# Nanobody variants against a Bacillaceae Holliday junction resolvase

The target was a Holliday junction resolvase from Bacillaceae, an enzyme that cleaves four-way DNA junctions. The nanobody's site on it was largely helical, mixing lysines and arginines with hydrophobic side chains. All structures and outcomes here were computed, and none came from a binding experiment.

Target sequence: MIQLTIPGKPVPAVRMTQKSMYKNKYAQRYLLYKRKVGWIAKQHMKGKPIEGHVGVKLTHYIHGNRADIDNLFKGVTDALNKIVYKDDRQVKHMESRITPCKKEEQRTEIEIYELDSYGNIAN

Starting nanobody: QVQLQESGGGLVQAGGSLRLSCTTSGFTSGIYILSWFRQAPGEEREFVGAINWKGDITDYADSVEGRFTISRDNAKNTFYLQMNSLKTEDTAVYYCAREDYTLPDPDSPFGPDVWGQGTQVTVSS

The predicted pose of the binder on its target:
Amino acid sequence: MIQLTIPGKPVPAVRMTQKSMYKNKYAQRYLLYKRKVGWIAKQHMKGKPIEGHVGVKLTHYIHGNRADIDNLFKGVTDALNKIVYKDDRQVKHMESRITPCKKEEQRTEIEIYELDSYGNIAN
Amino acid sequence: QVQLQESGGGLVQAGGSLRLSCTTSGFTSGIYILSWFRQAPGEEREFVGAINWKGDITDYADSVEGRFTISRDNAKNTFYLQMNSLKTEDTAVYYCAREDYTLPDPDSPFGPDVWGQGTQVTVSS
Repeated sequence: MIQLTIPGKPVPAVRMTQKSMYKNKYAQRYLLYKRKVGWIAKQHMKGKPIEGHVGVKLTHYIHGNRADIDNLFKGVTDALNKIVYKDDRQVKHMESRITPCKKEEQRTEIEIYELDSYGNIAN
Repeated sequence: QVQLQESGGGLVQAGGSLRLSCTTSGFTSGIYILSWFRQAPGEEREFVGAINWKGDITDYADSVEGRFTISRDNAKNTFYLQMNSLKTEDTAVYYCAREDYTLPDPDSPFGPDVWGQGTQVTVSS
């Protein structure tokens, strides 16, 4: 099981095209967040992505509670792609939750576990 | 041709401050992220912080948040890492780096496309 903590305010995915990254501050902020998630994940992987099926559990600690949970989930899982798993089709179980917190406690907790052939958590 | 060069490393006492510089050359207009990394002996290279190409959005590793500040001086083609309240665990070789996002490419390798040579920072107790 891989457990990661991404410090800072969770950032929802934004469509990242050349135009949006140039003109849209939310896309720029997402780029930095996606990159931070990727580096933290890469340091924990120490090599090759997982090749089998995985489950992903995300807890988004947010002050102010205005973010769209679908975009928060997509923002993290896109950042993990080709680092933790080779293809996001390997993700067969997904759980995402928003948990209120103080502003200084904002973070994203990420849990990734391998699944067996029956879709249960592998040892 | 894009090049990055760090300077400003040295020996400093715990609790002290140090400013690293990264001089950039060969940058064209584009979308890129400028970052600082560090590597202690026997450890893997660790993310420290990043700044966008406009210089107005930053992000930091938890271990340095509140102590380190990244800034840019576009007139000098230089970006900086201001390190305050230094601890002995901040001892490392510090690298500046760039990731180019001007043309999105889903097949591009994750990580920086250009690295500097590194500058040693040593924090003594």

Residues are numbered sequentially along each chain, not by an antibody scheme. All mutations were in the binder, and each variant was built on and compared with the running best, initially the starting nanobody.

## 1. Tyr101→Phe + Leu103→Asn

In CDR3, Tyr101 rested against target Leu31, and Leu103 grazed target Gln18. Predicted affinity increased, and this variant became the running best. Phe101 kept the Leu31 contact and added target Arg35, while Asn103 still only brushed Gln18. Losing the hydroxyl may have let the ring settle better, but neither mutation was tested alone.

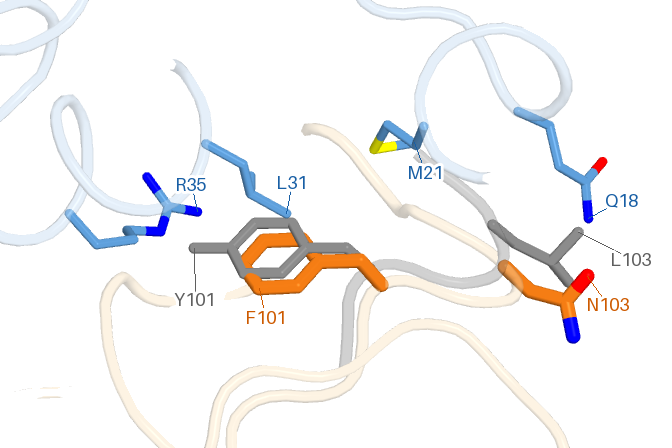
Tyr101→Phe + Leu103→Asn (old side chains gray, new orange) with target Gln18, Met21, Leu31 and Arg35 (blue). These views use one predicted model apiece and draw its polar contacts as dashes; a bond that most other predictions lack is treated as absent in the text.

## 2. Glu99→His

Glu99 of CDR3 lay against target Arg35 and formed a salt bridge with it. With histidine, predicted affinity fell sharply, and the mutation was dropped. No reliable bound arrangement emerged. Histidine, being mostly neutral, probably could not replace the carboxylate as the arginine's partner.

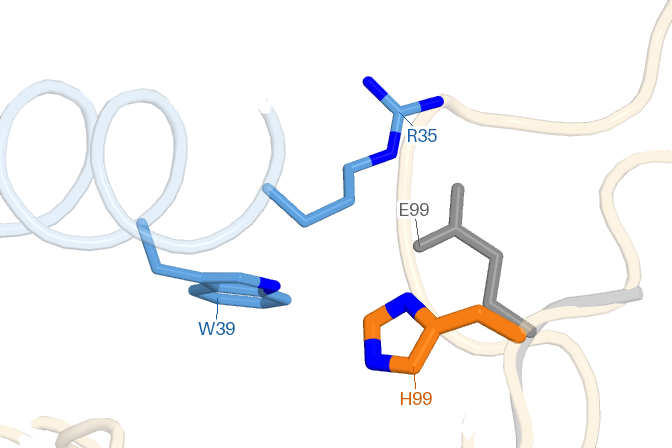
Glu99→His overlaid on the earlier design's pose, with target Arg35 and Trp39.

## 3. Glu99→Ile

The same glutamate, paired with target Arg35, was changed to isoleucine. Predicted binding was greatly reduced, so Glu99 stayed. The complex could not be modelled with confidence, suggesting that hydrophobic bulk was no substitute for the charge pair.

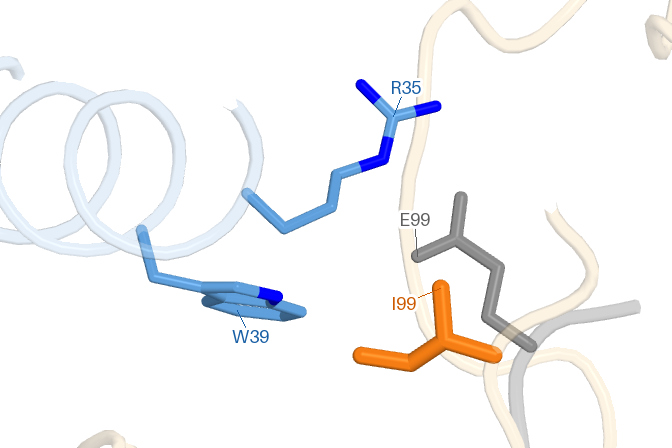
Glu99→Ile superimposed on the earlier design's pose, beside target Arg35 and Trp39.

## 4. Phe110→Tyr

Phe110 of CDR3 nestled among target Arg35, Gly38, Trp39, Lys42 and Ile83. Adding a hydroxyl was predicted to diminish binding severely, and the variant was set aside. Its placement on the target was uncertain. The hydroxyl may have lacked room or a hydrogen-bond partner in this pocket.

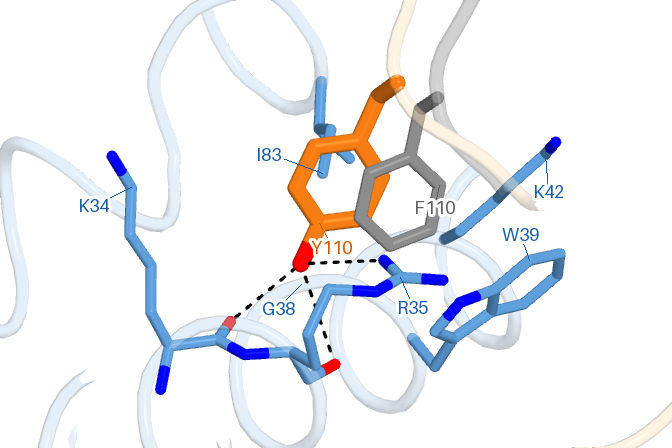
Phe110→Tyr with target Lys34, Arg35, Gly38, Trp39, Lys42 and Ile83.

## 5. Phe110→Arg

Arginine replaced the same ring beside target Trp39 and Ile83. Predicted affinity decreased, leaving the running best in place. Arg110 found no stable partner, and binder Thr58 lost its backbone hydrogen bond to target Arg29. A positive charge likely suited neither the hydrophobic pocket nor its basic rim.

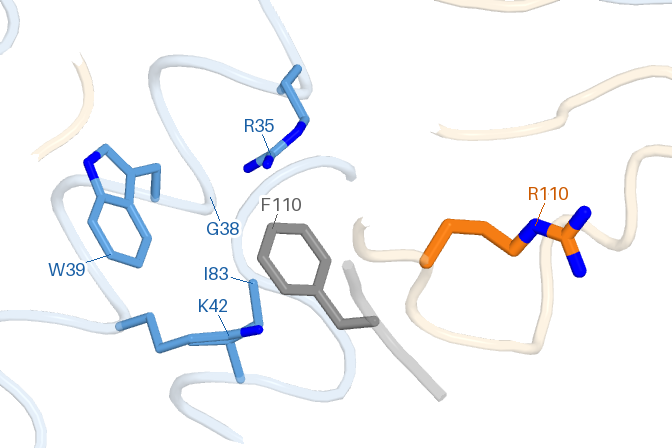
Phe110→Arg among target Arg35, Gly38, Trp39, Lys42 and Ile83.

## 6. Pro104→Lys

Pro104 in CDR3 had no persistent contact with the target. Predicted affinity rose with lysine, which was carried forward. Lys104 and binder Phe101 each gained a backbone hydrogen bond to target Gln18, while binder Trp53 and Pro106 reached target Tyr22 and Met16, respectively. The benefit may have come more from freeing the loop of proline's constraints than from adding charge.

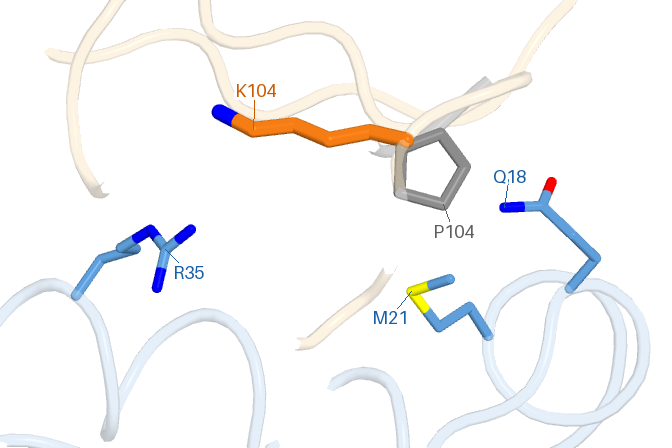
Pro104→Lys near target Gln18, Met21 and Arg35.

## 7. Glu99→Ile

Isoleucine was tried on the new running best, in which Glu99 still formed its salt bridge with target Arg35. Predicted affinity again fell steeply, and the mutation was rejected. No dependable pose was obtained; the added loop contacts apparently could not compensate for the missing acid.

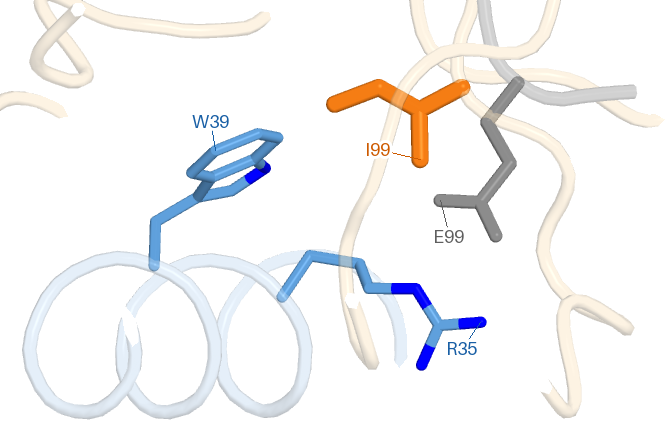
Glu99→Ile laid over the earlier design's pose, with target Arg35 and Trp39.

## 8. Lys54→Val + Thr58→Gln

In CDR2, Lys54 lightly touched target Tyr22 and Gln28, and Thr58 made a backbone hydrogen bond to target Arg29. Predicted binding was essentially unchanged, and the pair was not kept. Val54 skimmed target Lys25 and Gln28, and Gln58 only brushed target Arg29 and Leu32. A new hydrogen bond from binder Asn52 to Gln28 may have offset the lost one.

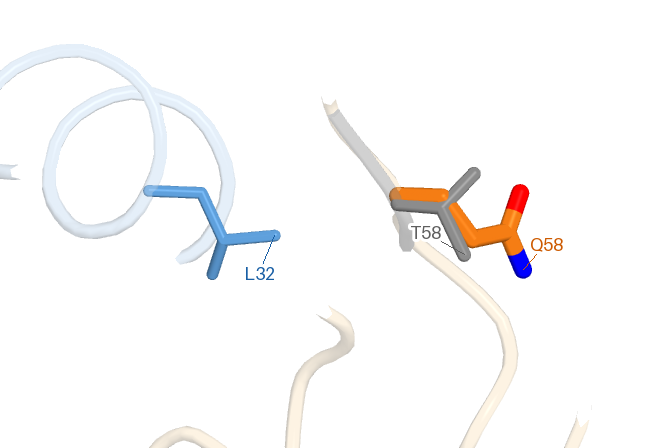
Thr58→Gln beside target Leu32.

## 9. Glu99→Asp + Asn103→Gly

Glu99 was paired with target Arg35, while Asn103 made marginal contact with target Gln18. Predicted affinity held about level, and the running best stood. Asp99 preserved the salt bridge, and Gly103 formed a backbone hydrogen bond to Gln18. At least in this combination, charge seemed more important than length at position 99.

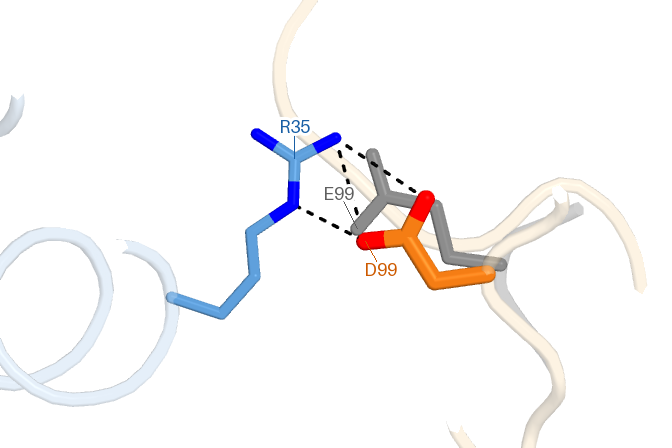
Glu99→Asp with target Arg35.

## 10. Asp59→Arg

Asp59 of CDR2 formed salt bridges with target Arg29 and Lys36. Reversing its charge caused a large decrease in predicted affinity, so aspartate was retained. Arg59 merely leaned on target Leu32, and binder Thr58 lost its backbone bond to Arg29. Repulsion had probably replaced attraction at this basic patch.

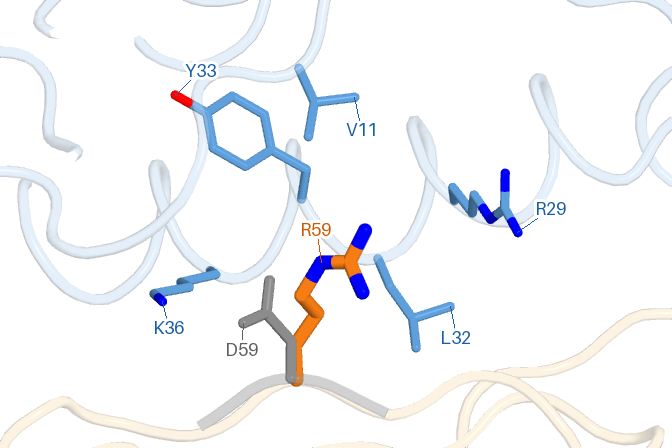
Asp59→Arg with target Arg29, Leu32, Tyr33 and Lys36.

## 11. Thr58→Glu

Thr58, linked to target Arg29 by a backbone hydrogen bond, became glutamate. Predicted binding stayed much the same, and the mutation was not adopted. Glu58 kept that bond but formed no salt bridge, which may explain why the extra charge brought nothing.

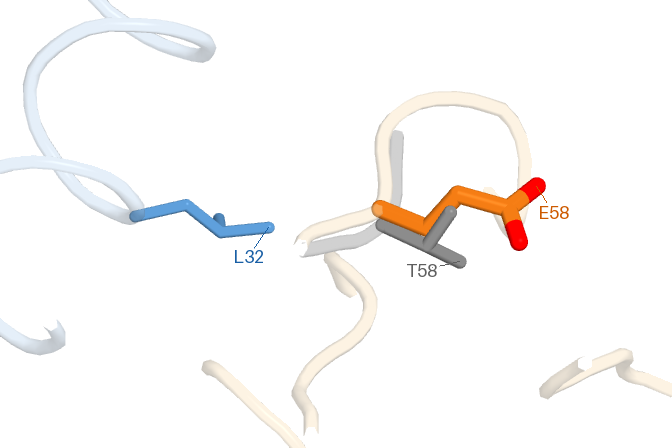
Thr58→Glu near target Leu32.

## 12. Ala50→Asp + Phe101→Ile

Ala50 in CDR2 touched target Leu32. Phe101 lay against target Met21, Leu31 and Arg35, with a backbone hydrogen bond to Gln18. Predicted binding was reduced, and both mutations were discarded. Asp50 still met Leu32, but Ile101 made only glancing contacts, and neither it nor binder Lys104 bonded to Gln18. Losing the ring, placing a charge against leucine, or both could have been responsible.

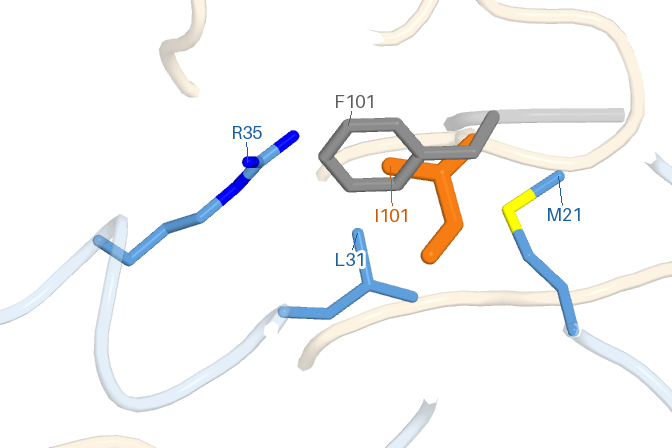
Phe101→Ile with target Met21, Leu31 and Arg35.

## 13. Thr58→Gln + Phe101→Trp

Thr58 had its backbone bond to target Arg29, and Phe101 contacted target Gln18, Met21, Leu31 and Arg35. Together the mutations were predicted to diminish binding, and neither was kept. Trp101 retained only Gln18 and Leu31, Gln58 just grazed target Leu32, and binder Asp59 lost its salt bridge to Arg29. Because variant 8 tolerated Gln58, the bulkier ring was the likelier cause, though it was not tested alone.

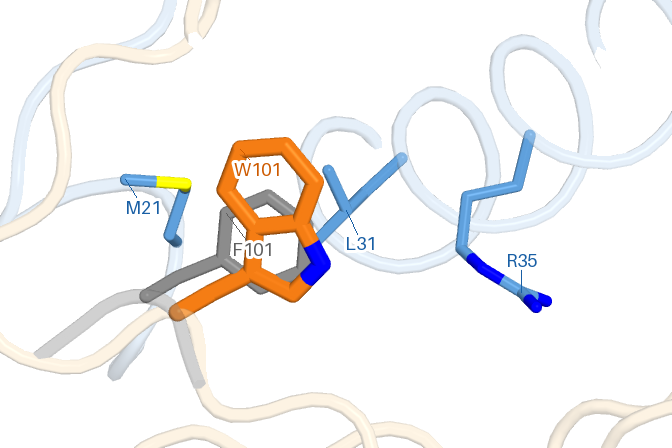
Phe101→Trp beside target Met21, Leu31 and Arg35.

## 14. Trp53→Phe + Phe110→Ile

Trp53 of CDR2 rested on target Tyr22, and Phe110 sat among target Arg35, Gly38, Trp39, Lys42 and Ile83. Predicted binding was improved, giving a new running best. Phe53 reached target Gln28 as well as Tyr22, and Ile110 kept every partner but Lys42. Binder Ser108 gained a backbone hydrogen bond to Arg35, and binder Asp59 met target Leu32. Smaller hydrophobic side chains may have allowed a closer fit, although their separate contributions were unresolved.

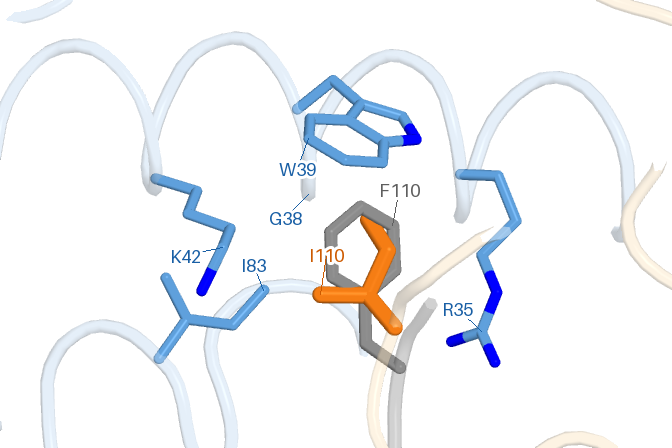
Phe110→Ile among target Arg35, Gly38, Trp39, Lys42 and Ile83.

## 15. Lys54→Thr

Lys54 now donated a hydrogen bond to the backbone of target Tyr22. Threonine left predicted affinity about the same and was not carried forward. Thr54 bonded to target Lys25 instead, plausibly an even exchange.

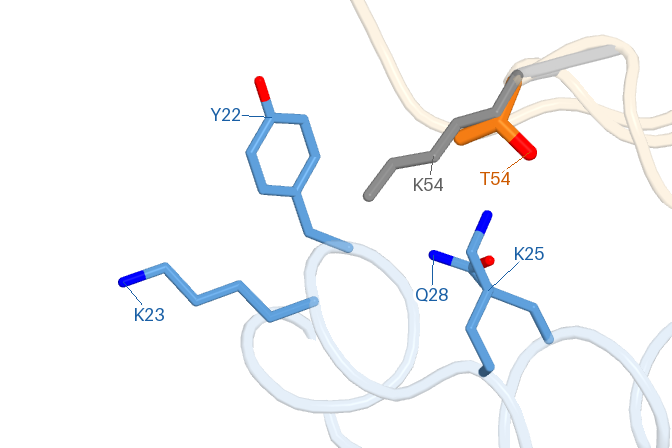
Lys54→Thr with target Tyr22, Lys23, Lys25 and Gln28.

## 16. Asp59→Glu

Asp59 formed salt bridges with target Arg29 and Lys36 and touched target Leu32. Lengthening it made little difference to predicted binding, and the running best remained. Glu59 kept Leu32 and the Lys36 bridge, lost Arg29 and reached target Tyr33. The retained charge and added packing may have balanced the loss.

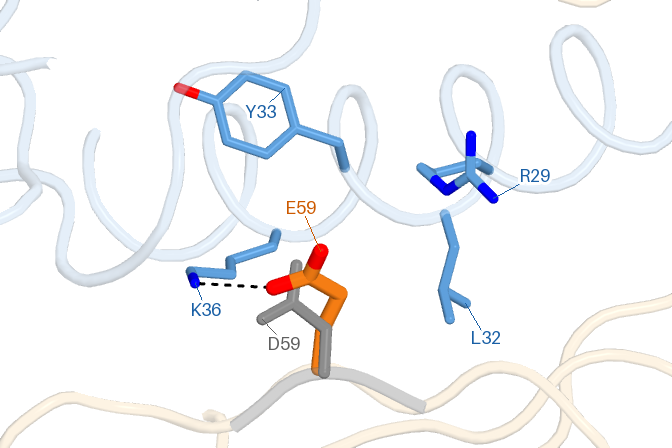
Asp59→Glu near target Arg29, Leu32, Tyr33 and Lys36.

## The overall best and the target's preferences

Variant 14 was the overall best, with predicted affinity far above that of the start. It carried Trp53→Phe + Tyr101→Phe + Leu103→Asn + Pro104→Lys + Phe110→Ile.

Final sequence: QVQLQESGGGLVQAGGSLRLSCTTSGFTSGIYILSWFRQAPGEEREFVGAINFKGDITDYADSVEGRFTISRDNAKNTFYLQMNSLKTEDTAVYYCAREDFTNKDPDSPIGPDVWGQGTQVTVSS

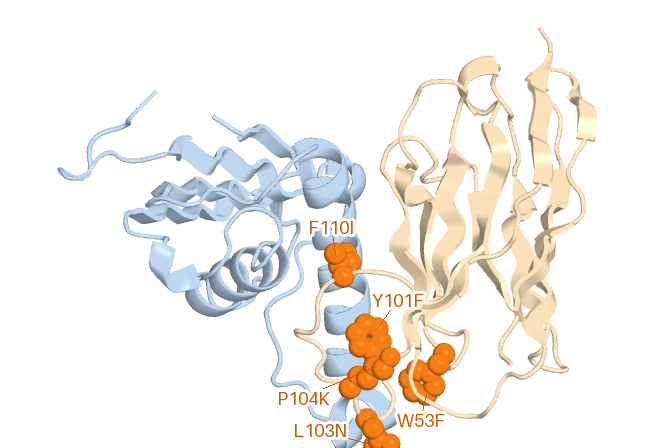
The final complex, with the target pale blue, the binder pale orange and side chains that differ from the start as orange spheres.

The predictions favored acids placed to meet the target's basic residues: binder position 99 against Arg35, and position 59 against Lys36 and, with aspartate, Arg29. Either acid was tolerated at both, whereas histidine or isoleucine at 99 and arginine at 59 were very costly.

Around these charge pairs, they favored moderately sized hydrophobic groups, all introduced in double mutations: binder Phe101 on target Leu31 and Arg35, Phe53 on target Tyr22, and Ile110 beside target Trp39 and Ile83. Lysine was preferred to proline at binder position 104, probably because it let CDR3 form backbone hydrogen bonds with target Gln18. Binder positions 54 and 58 appeared permissive. Besides protecting the two acids, the predictions argued against tyrosine or arginine at 110 and, less certainly, against isoleucine or tryptophan at 101 and aspartate at 50.